Student: The target is a thermonuclease family protein from Roseobacteraceae: MVDGDTLWLGRIKVRLNGIDAPERGQPRFAAATRALRDVTRGQVVTRRLNGEKSYDRYIGSCFVGSVDVAAFVIASGNALDCARYSGGRYRSLETQEARRYITQAPYC

The starting antibody Fv is: VH: QVQLVQSGAEVKKPGSSVKVSCKASGYSITESRYHWVRQAPGQGLEWIGYINPSYGSTEYNQNFKDKATITADESTNTAYMELSSLRSEDTAFYFCARGYFTLKYWGQGTTVTVSS VL: DIQLTQSPSSLSASVGDRVTMSCKSSQSLFREKLNIIFLAWYQQKPGKAPKLLIYWASRLQSGVPSRFSGSGSGTDFTLTISSLQPEDIATYYCHQSYDGFTFGGGTKLEIK

Predicted starting complex, target first:
Amino acid sequence: MVDGDTLWLGRIKVRLNGIDAPERGQPRFAAATRALRDVTRGQVVTRRLNGEKSYDRYIGSCFVGSVDVAAFVIASGNALDCARYSGGRYRSLETQEARRYITQAPYC
Amino acid sequence: QVQLVQSGAEVKKPGSSVKVSCKASGYSITESRYHWVRQAPGQGLEWIGYINPSYGSTEYNQNFKDKATITADESTNTAYMELSSLRSEDTAFYFCARGYFTLKYWGQGTTVTVSS
Amino acid sequence: DIQLTQSPSSLSASVGDRVTMSCKSSQSLFREKLNIIFLAWYQQKPGKAPKLLIYWASRLQSGVPSRFSGSGSGTDFTLTISSLQPEDIATYYCHQSYDGFTFGGGTKLEIK
């Protein structure tokens, strides 16, 4: 696991599209990273890449069964929807405490 | 490995209060929610509430919001539950547990006995 | 408030039997946007903490024997033990985390 919106799948790194998680050096980085690890640990994770690459990361979505792991991380209070890239699809999953305490990245 | 170790058994008089501790090891308590669950003798499990120590936010079962106060101390990696105005019906086994939606890790439980 | 009703309240079966028990929710536990059913099953032996068996209605927790399975959608859920073992003597609780947190009343399982 890399952080709350990026994970290793085999030899590739996947950036979860449409999620805004705390970055390294920000408060709650460890909690967001743990939430992603906890939902994926010991599970078969499937991926749907959108064909884009950002530096050393492929961009896309990851699933445990039919569950979008980005949606789960947001619903647990560990990230915000990034509407510019999600179209708002995770907005209703945000918790009040995440909205209060997570500073959203300016590009969202 | 994740472990939750609770404080020892308590015997209290009616009208007093008790504070039960739940010390986490393995990783910081700021990395999840910490729940308290009650089990009266011979009865089922009853959720009391949780704290998210990262935010300091709490949620309570409505039946316990005037009875229980849940807190956390990040510096000691410990969650607490205080029960006030104890009555004999508060006699029960009390568990702490860790998780956002499901409770994967549990403490060993603490017996609180309220008797005159 | 979401109510969970478990049935039967107690159950007696022989080693090797297929055992089923039921949990019914007063409202749907399915969150469509997550594609998660917020229903879990716990096993509790006397004097011990509960142990998570099943989450998201049907996913087996790591380290839990494959004889345990969960099924159901919406409001009606079943825990199944395909071949009962002596160590499965326990009380089983369903639990919802859709809105607040609620345990069912439990099903006590005994070996006859």
């Amino acid at each position: 696991m890399v952080d709350g919106d990026t994970l290793w799948l085999g030899r590739i790194k996947v950036r979860l599209n449409g999620i805004d998680a705390p970055e390294r050096g920000q408060p709650r980085f460890a909690a967001a990273t743990r939430a992603l690890r906890d939902v994926t640990r010991g599970q078969v994770v499937t991926r749907r890449l959108n064909g884009e690459k950002s530096y050393d990361r492929y961009i896309g979505s990851c699933f445990v069964g039919s569950v979008d792991v980005a949606a789960f991380v947001i619903a647990s209070g560990n990230a915000l929807d990034c509407a510019r890239y999600s179209g708002g699809r995770y907005r209703s999953l945000e918790t009040q405490e995440a909205r209060r305490y997570i500073t959203q990245a300016p590009y969202c | 490995q994740v472990q939750l170790v609770q404080s020892g058994a308590e015997v209290k008089k009616p009208g007093s209060s008790v504070k039960v501790s739940c010390k986490a090891s393995g990783y910081s308590i700021t990395e999840s929610r910490y729940h308290w669950v009650r089990q009266a003798p011979g009865q089922g499990l009853e959720w009391i509430g949780y704290i998210n120590p990262s935010y300091g936010s709490t949620e309570y079962n409505q039946n316990f919001k005037d009875k229980a106060t849940i807190t956390a101390d990040e510096s000691t990696n410990t969650a607490y539950m205080e029960l006030s105005s104890l009555r004999s019906e508060d006699t029960a086994f009390y568990f702490c547990a860790r998780g956002y939606f499901t409770l994967k890790y549990w403490g060993q439980g603490t017996t609180v006995t309220v008797s005159s | 408030d979401i109510q969970l009703t478990q049935s039967p309240s107690s159950l007696s079966a022989s080693v090797g039997d297929r055992v089923t028990m039921s949990c019914k929710s007063s409202q749907s536990l399915f969150r469509e946007k997550l594609n998660i059913i917020f229903l879990a099953w716990y096993q509790q032996k006397p004097g011990k903490a509960p142990k998570l068996l099943i989450y998201w209605a049907s996913r087996l927790q790591s380290g839990v024997p494959s004889r345990f399975s969960g099924s159901g959608s919406g409001t009606d859920f079943t825990l199944t033990i395909s071949s009962l073992q002596p160590e499965d003597i326990a009380t089983y609780y369903c639990h919802q985390s859709y809105d607040g947190f609620t345990f069912g009343g439990g099903t006590k399982l005994e070996i006859k």

Tutor: All structures and binding effects here are computed predictions, not laboratory measurements.

Student: I number each chain sequentially, with H: for heavy, L: for light and no prefix for the target. The first step pairs H:S54N with L:R59I. The serine's backbone hydrogen-bonds to R28, and the arginine bonds to Q43. What is the predicted effect on binding?

Tutor: Positive, so both enter the parent sequence. H:N54 keeps the backbone bond and adds a side-chain bond and packing with R28. H:N54's extra grip may help, though neither substitution is isolated. L:I59 only grazes Q43, which now bonds to the L:L60 backbone.

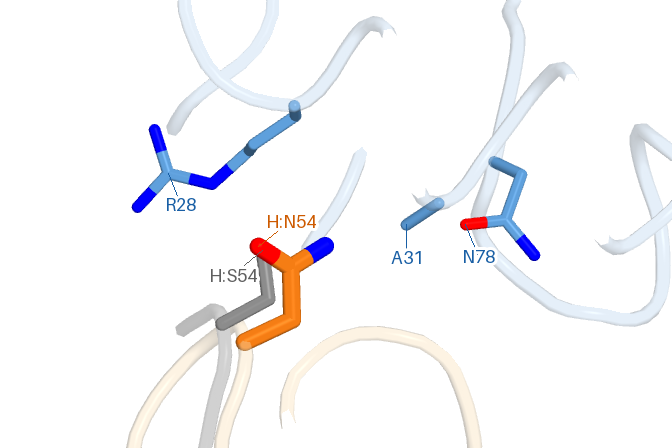
H:S54N beside R28, A31 and N78, with the old side chain gray, the new one orange and target residues blue. Throughout, dashed lines are the polar contacts of just the one model drawn; some don't hold up in repeat predictions, and the text doesn't count them.

Student: H:N52 grazes E97, H:S57 hydrogen-bonds to it, and H:F101 rests against F72, A75 and S76. What do H:N52K, H:S57T and H:F101L do?

Tutor: They greatly weaken predicted binding. No reliable bound arrangement emerges, so contacts cannot assign blame.

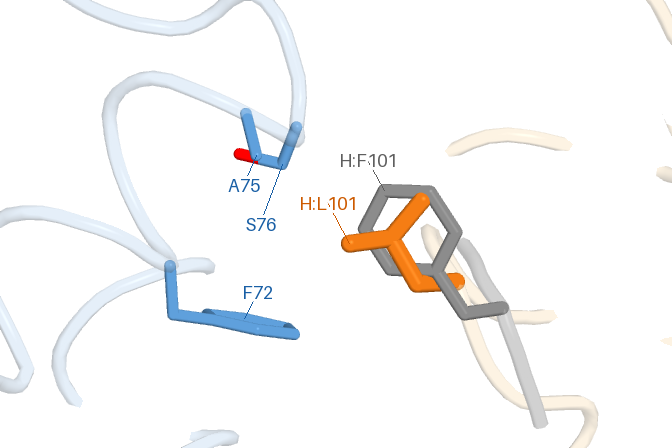
H:F101L with F72, A75 and S76.

Student: H:E31 lies against A30, A31 and R34, forming a salt bridge with R34, while H:N54 holds R28. Is H:E31Q with H:N54Q favorable?

Tutor: It is predicted to be about neutral, so the parent sequence stays. H:Q31 keeps the packing without the bridge, and H:Q54 bonds to R28 and N78. The bridge may be dispensable, or the changes may offset each other.

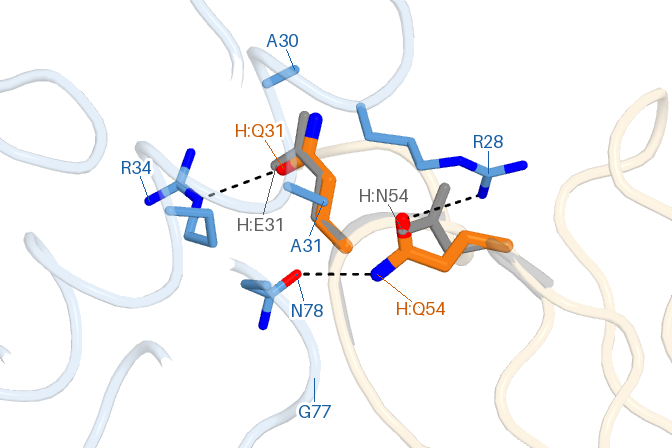
H:E31Q and H:N54Q near R28, A30, A31, R34 and N78.

Student: H:Y100 touches S76 and bonds to N78; L:N35 bonds to S66. Would H:Y100W with L:N35S leave binding unaffected?

Tutor: No, it is expected to drop. The tryptophan contacts A35, S76 and N78 and bonds to D38, while H:R98 loses its D38 salt bridge. L:S35 touches S66 without bonding. Either polar loss could matter.

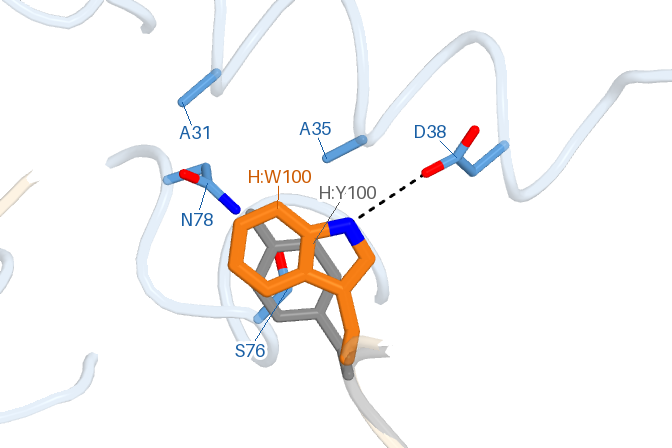
H:Y100W among A35, D38, S76 and N78.

Student: L:I59, in CDR-L2, only brushes Q43. What is the effect of L:I59T?

Tutor: Negative, in the prediction. Threonine brushes Q43 too, so the contacts do not explain the loss.

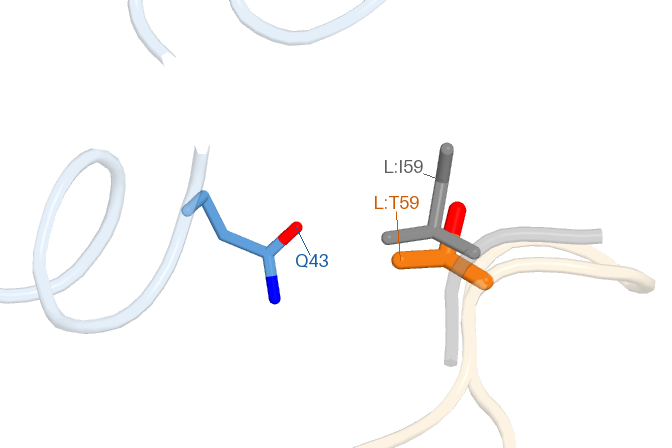
L:I59T beside Q43.

Student: H:N54, in CDR-H2, bonds to R28 through both backbone and side chain. What does H:N54Y do?

Tutor: It sharply weakens modelled binding. The ring lies against R28 but makes neither bond, although H:T30 and H:Y55 gain bonds to that arginine. This position probably suits a hydrogen-bonding amide better than a bulky ring.

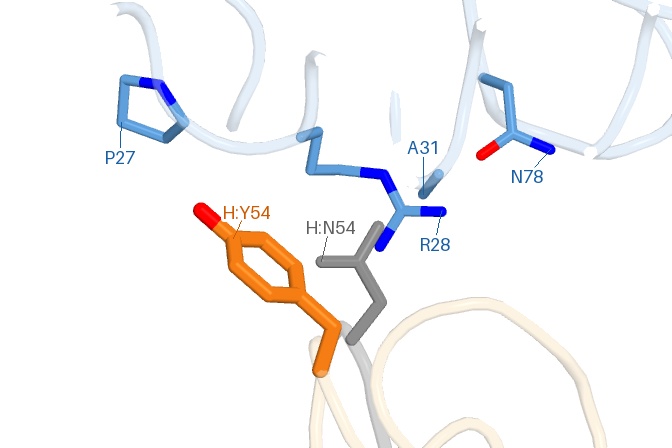
H:N54Y near P27, R28, A31 and N78.

Student: Returning to L:I59 and its glancing contact with Q43, is L:I59H favorable?

Tutor: No, it is predicted to be strongly unfavorable. Histidine makes no lasting target contact, and the L:L60 backbone bond to Q43 disappears, perhaps because the loop shifts.

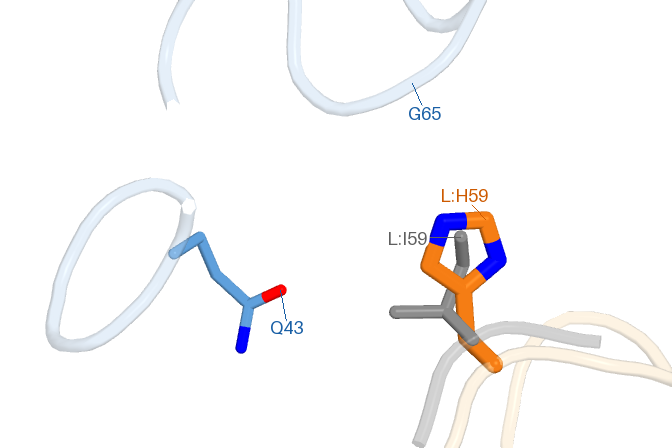
L:I59H with Q43 and G65.

Student: H:F101, in CDR-H3, sits against F72, A75 and S76. Would H:F101I leave binding unchanged?

Tutor: No, computed binding falls steeply, despite some new contacts elsewhere. Isoleucine keeps F72 and A75 but loses S76. A flat aromatic ring likely fits this helix surface better than a branched chain.

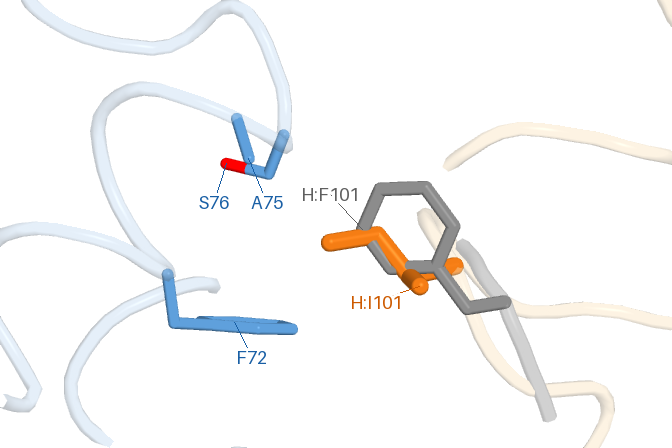
H:F101I against F72, A75 and S76.

Student: H:T102S, L:F38Y and L:A57G all replace residues with no persistent target contact. What is their effect?

Tutor: Positive, as modelled, and all three join the parent sequence. L:Y38 skims A75 and L93, while the other two still make no stable contact. L:L34 trades A75 for Y90, and L:N35 loses its bond to the S66 backbone. These shifts do not clearly explain the gain.

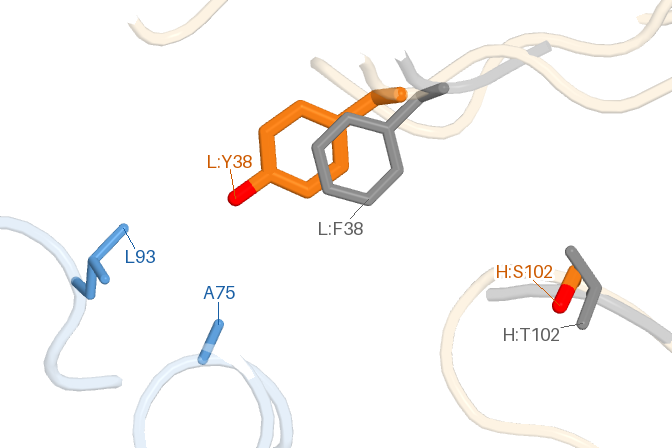
L:F38Y and H:T102S with A75 and L93.

Student: H:R98 bridges to D38 near the like-charged R34, H:Y100 meets S76 and bonds to N78, and L:N35 bonds to S66. What do H:R98S, H:Y100F and L:N35I do?

Tutor: They weaken predicted binding greatly. H:S98 loses contact, H:F100 lies against A35, S76 and N78, and L:I35 touches S66. Losing the bridge and hydrogen bonds together probably hurts, even though H:K104 now pairs with D38.

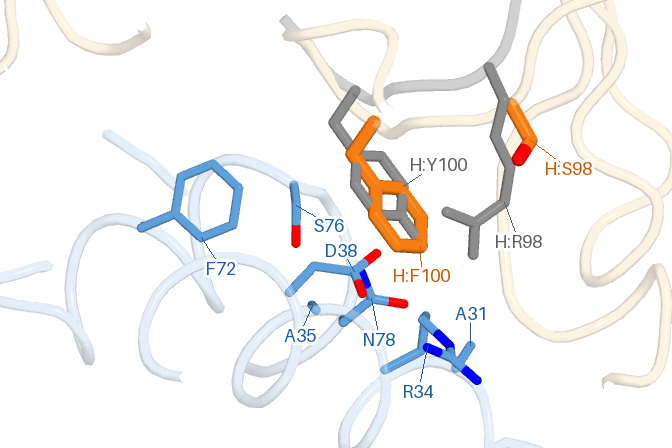
H:Y100F and H:R98S near R34, A35, D38, S76 and N78.

Student: H:N52, in CDR-H2, scarcely reaches E97. Is H:N52D favorable?

Tutor: Yes, the prediction is favorable, and it joins the parent sequence. Aspartate forms a salt bridge with R28. H:N54 and H:Y100 gain bonds to R28 too, and H:N54 bonds to the P27 backbone while losing its own backbone bond to R28. The negative charge plausibly anchors the arginine among these partners.

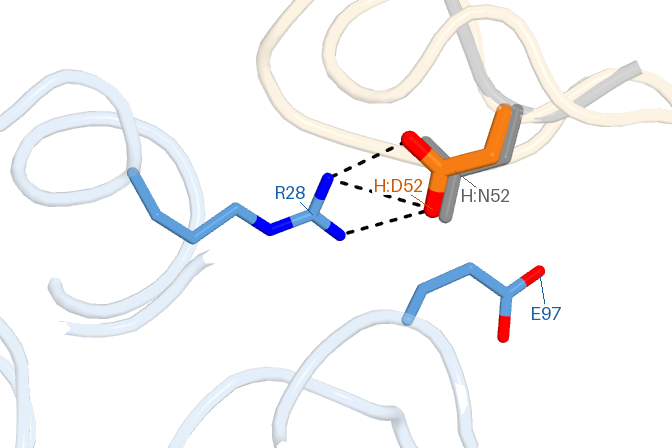
H:N52D with R28 and E97.

Student: H:R33 bonds to the S76 backbone. H:Y55 bonds to the G77 backbone and nestles against R28, E97 and Y101. Would H:R33I with H:Y55R leave binding unaffected?

Tutor: No, expected binding drops sharply, and the complex has no dependable arrangement. A positive charge beside R28 may be repelled, but losing H:R33 could matter as well.

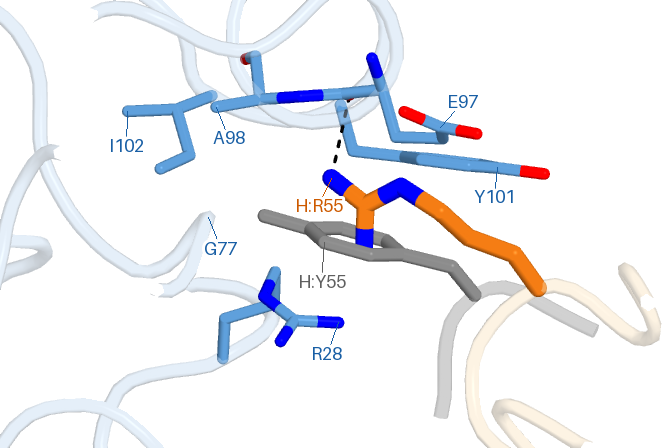
H:Y55R among R28, G77, E97 and Y101.

Student: Those two residues have the same contacts in the parent sequence, and L:L34 touches A71, Y90 and L93. What is the effect of H:R33N, H:Y55E and L:L34Y?

Tutor: Strongly negative, by prediction. The antibody cannot be placed with confidence, so new contacts are unknown. Disturbing heavy- and light-chain footholds together may be too much.

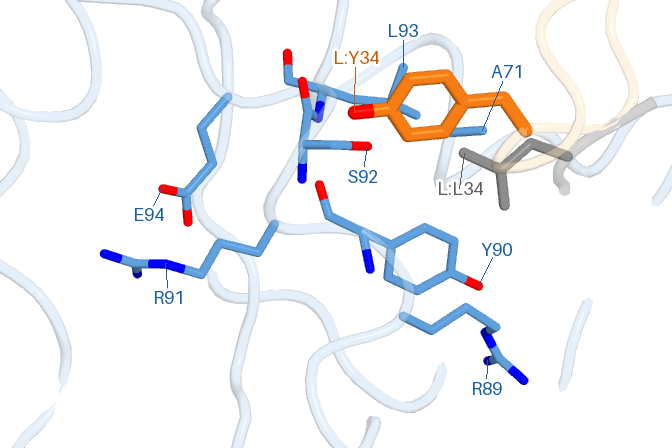
L:L34Y, overlaid on the parent's pose, near A71, Y90 and L93.

Student: H:Y55 spans R28, G77, E97 and Y101, and the L:L60 backbone bonds to Q43. What do H:Y55S and L:L60Y do?

Tutor: They greatly weaken computed binding. L:Y60 keeps the backbone bond. H:S55 bonds to E97 and touches Y101 but loses R28 and G77, and H:N54 loses its bonds to P27 and R28. The missing ring seems the likelier cause, though it is not isolated.

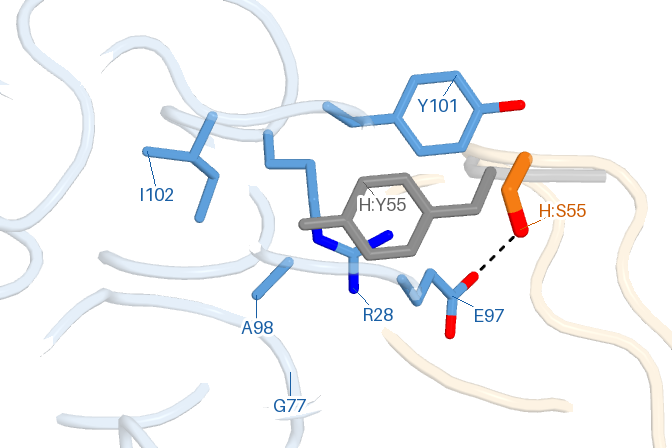
H:Y55S with R28, G77, E97 and Y101.

Student: H:F101 covers F72, A75 and S76, and framework residue L:Y55 bonds to Q43. Is H:F101M with L:Y55N favorable?

Tutor: No, it is modelled as unfavorable. Methionine keeps F72 and A75 but, like isoleucine, misses S76, and L:N55 loses its hold on Q43. Either loss could contribute.

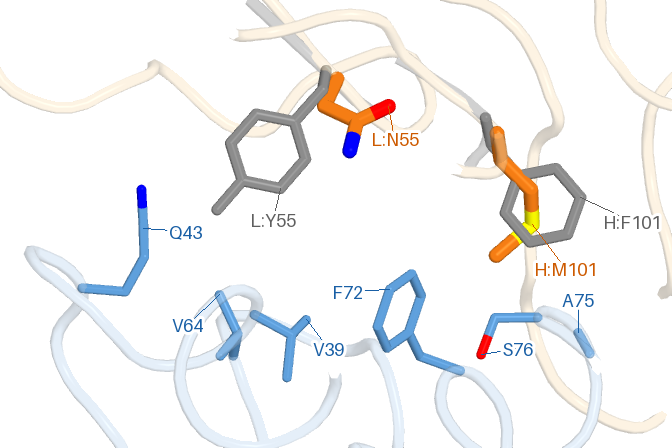
H:F101M and L:Y55N near Q43, F72, A75 and S76.

Student: Which design is best overall?

Tutor: The one carrying H:N52D, H:S54N, H:T102S, L:F38Y, L:A57G and L:R59I. Its predicted binding is far better than the start's, and its interface is confidently modelled: VH: QVQLVQSGAEVKKPGSSVKVSCKASGYSITESRYHWVRQAPGQGLEWIGYIDPNYGSTEYNQNFKDKATITADESTNTAYMELSSLRSEDTAFYFCARGYFSLKYWGQGTTVTVSS VL: DIQLTQSPSSLSASVGDRVTMSCKSSQSLFREKLNIIYLAWYQQKPGKAPKLLIYWGSILQSGVPSRFSGSGSGTDFTLTISSLQPEDIATYYCHQSYDGFTFGGGTKLEIK

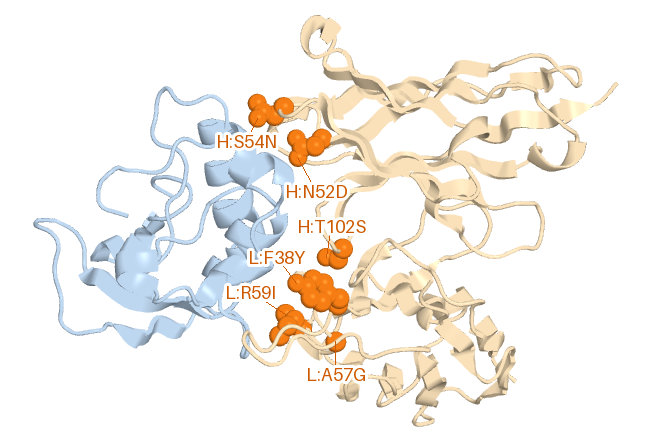
The final complex, with the target pale blue, the binder pale orange and side chains differing from the start as orange spheres.

Student: What does this target want from a binder?

Tutor: The predictions favor surrounding R28 with an acid at H:52, an amide at H:54 and tyrosines at H:55 and H:100. They also favor phenylalanine at H:101 against F72, A75 and S76, and, for unclear reasons, isoleucine over threonine or histidine at L:59.

The best model retains hydrophobic packing from L:L34 and from L:W56, which covers V39, V64, V67 and F72. It also keeps polar links from H:R33 to S76, H:S57 to E97, H:R98 to D38, and L:Y55 and the L:L60 backbone to Q43, though their individual worth is unresolved.

The predictions argue against a bulky ring at H:54, aliphatic replacements at H:101, and combinations that remove the H:55 ring or strip the polar contacts of H:98 and H:100.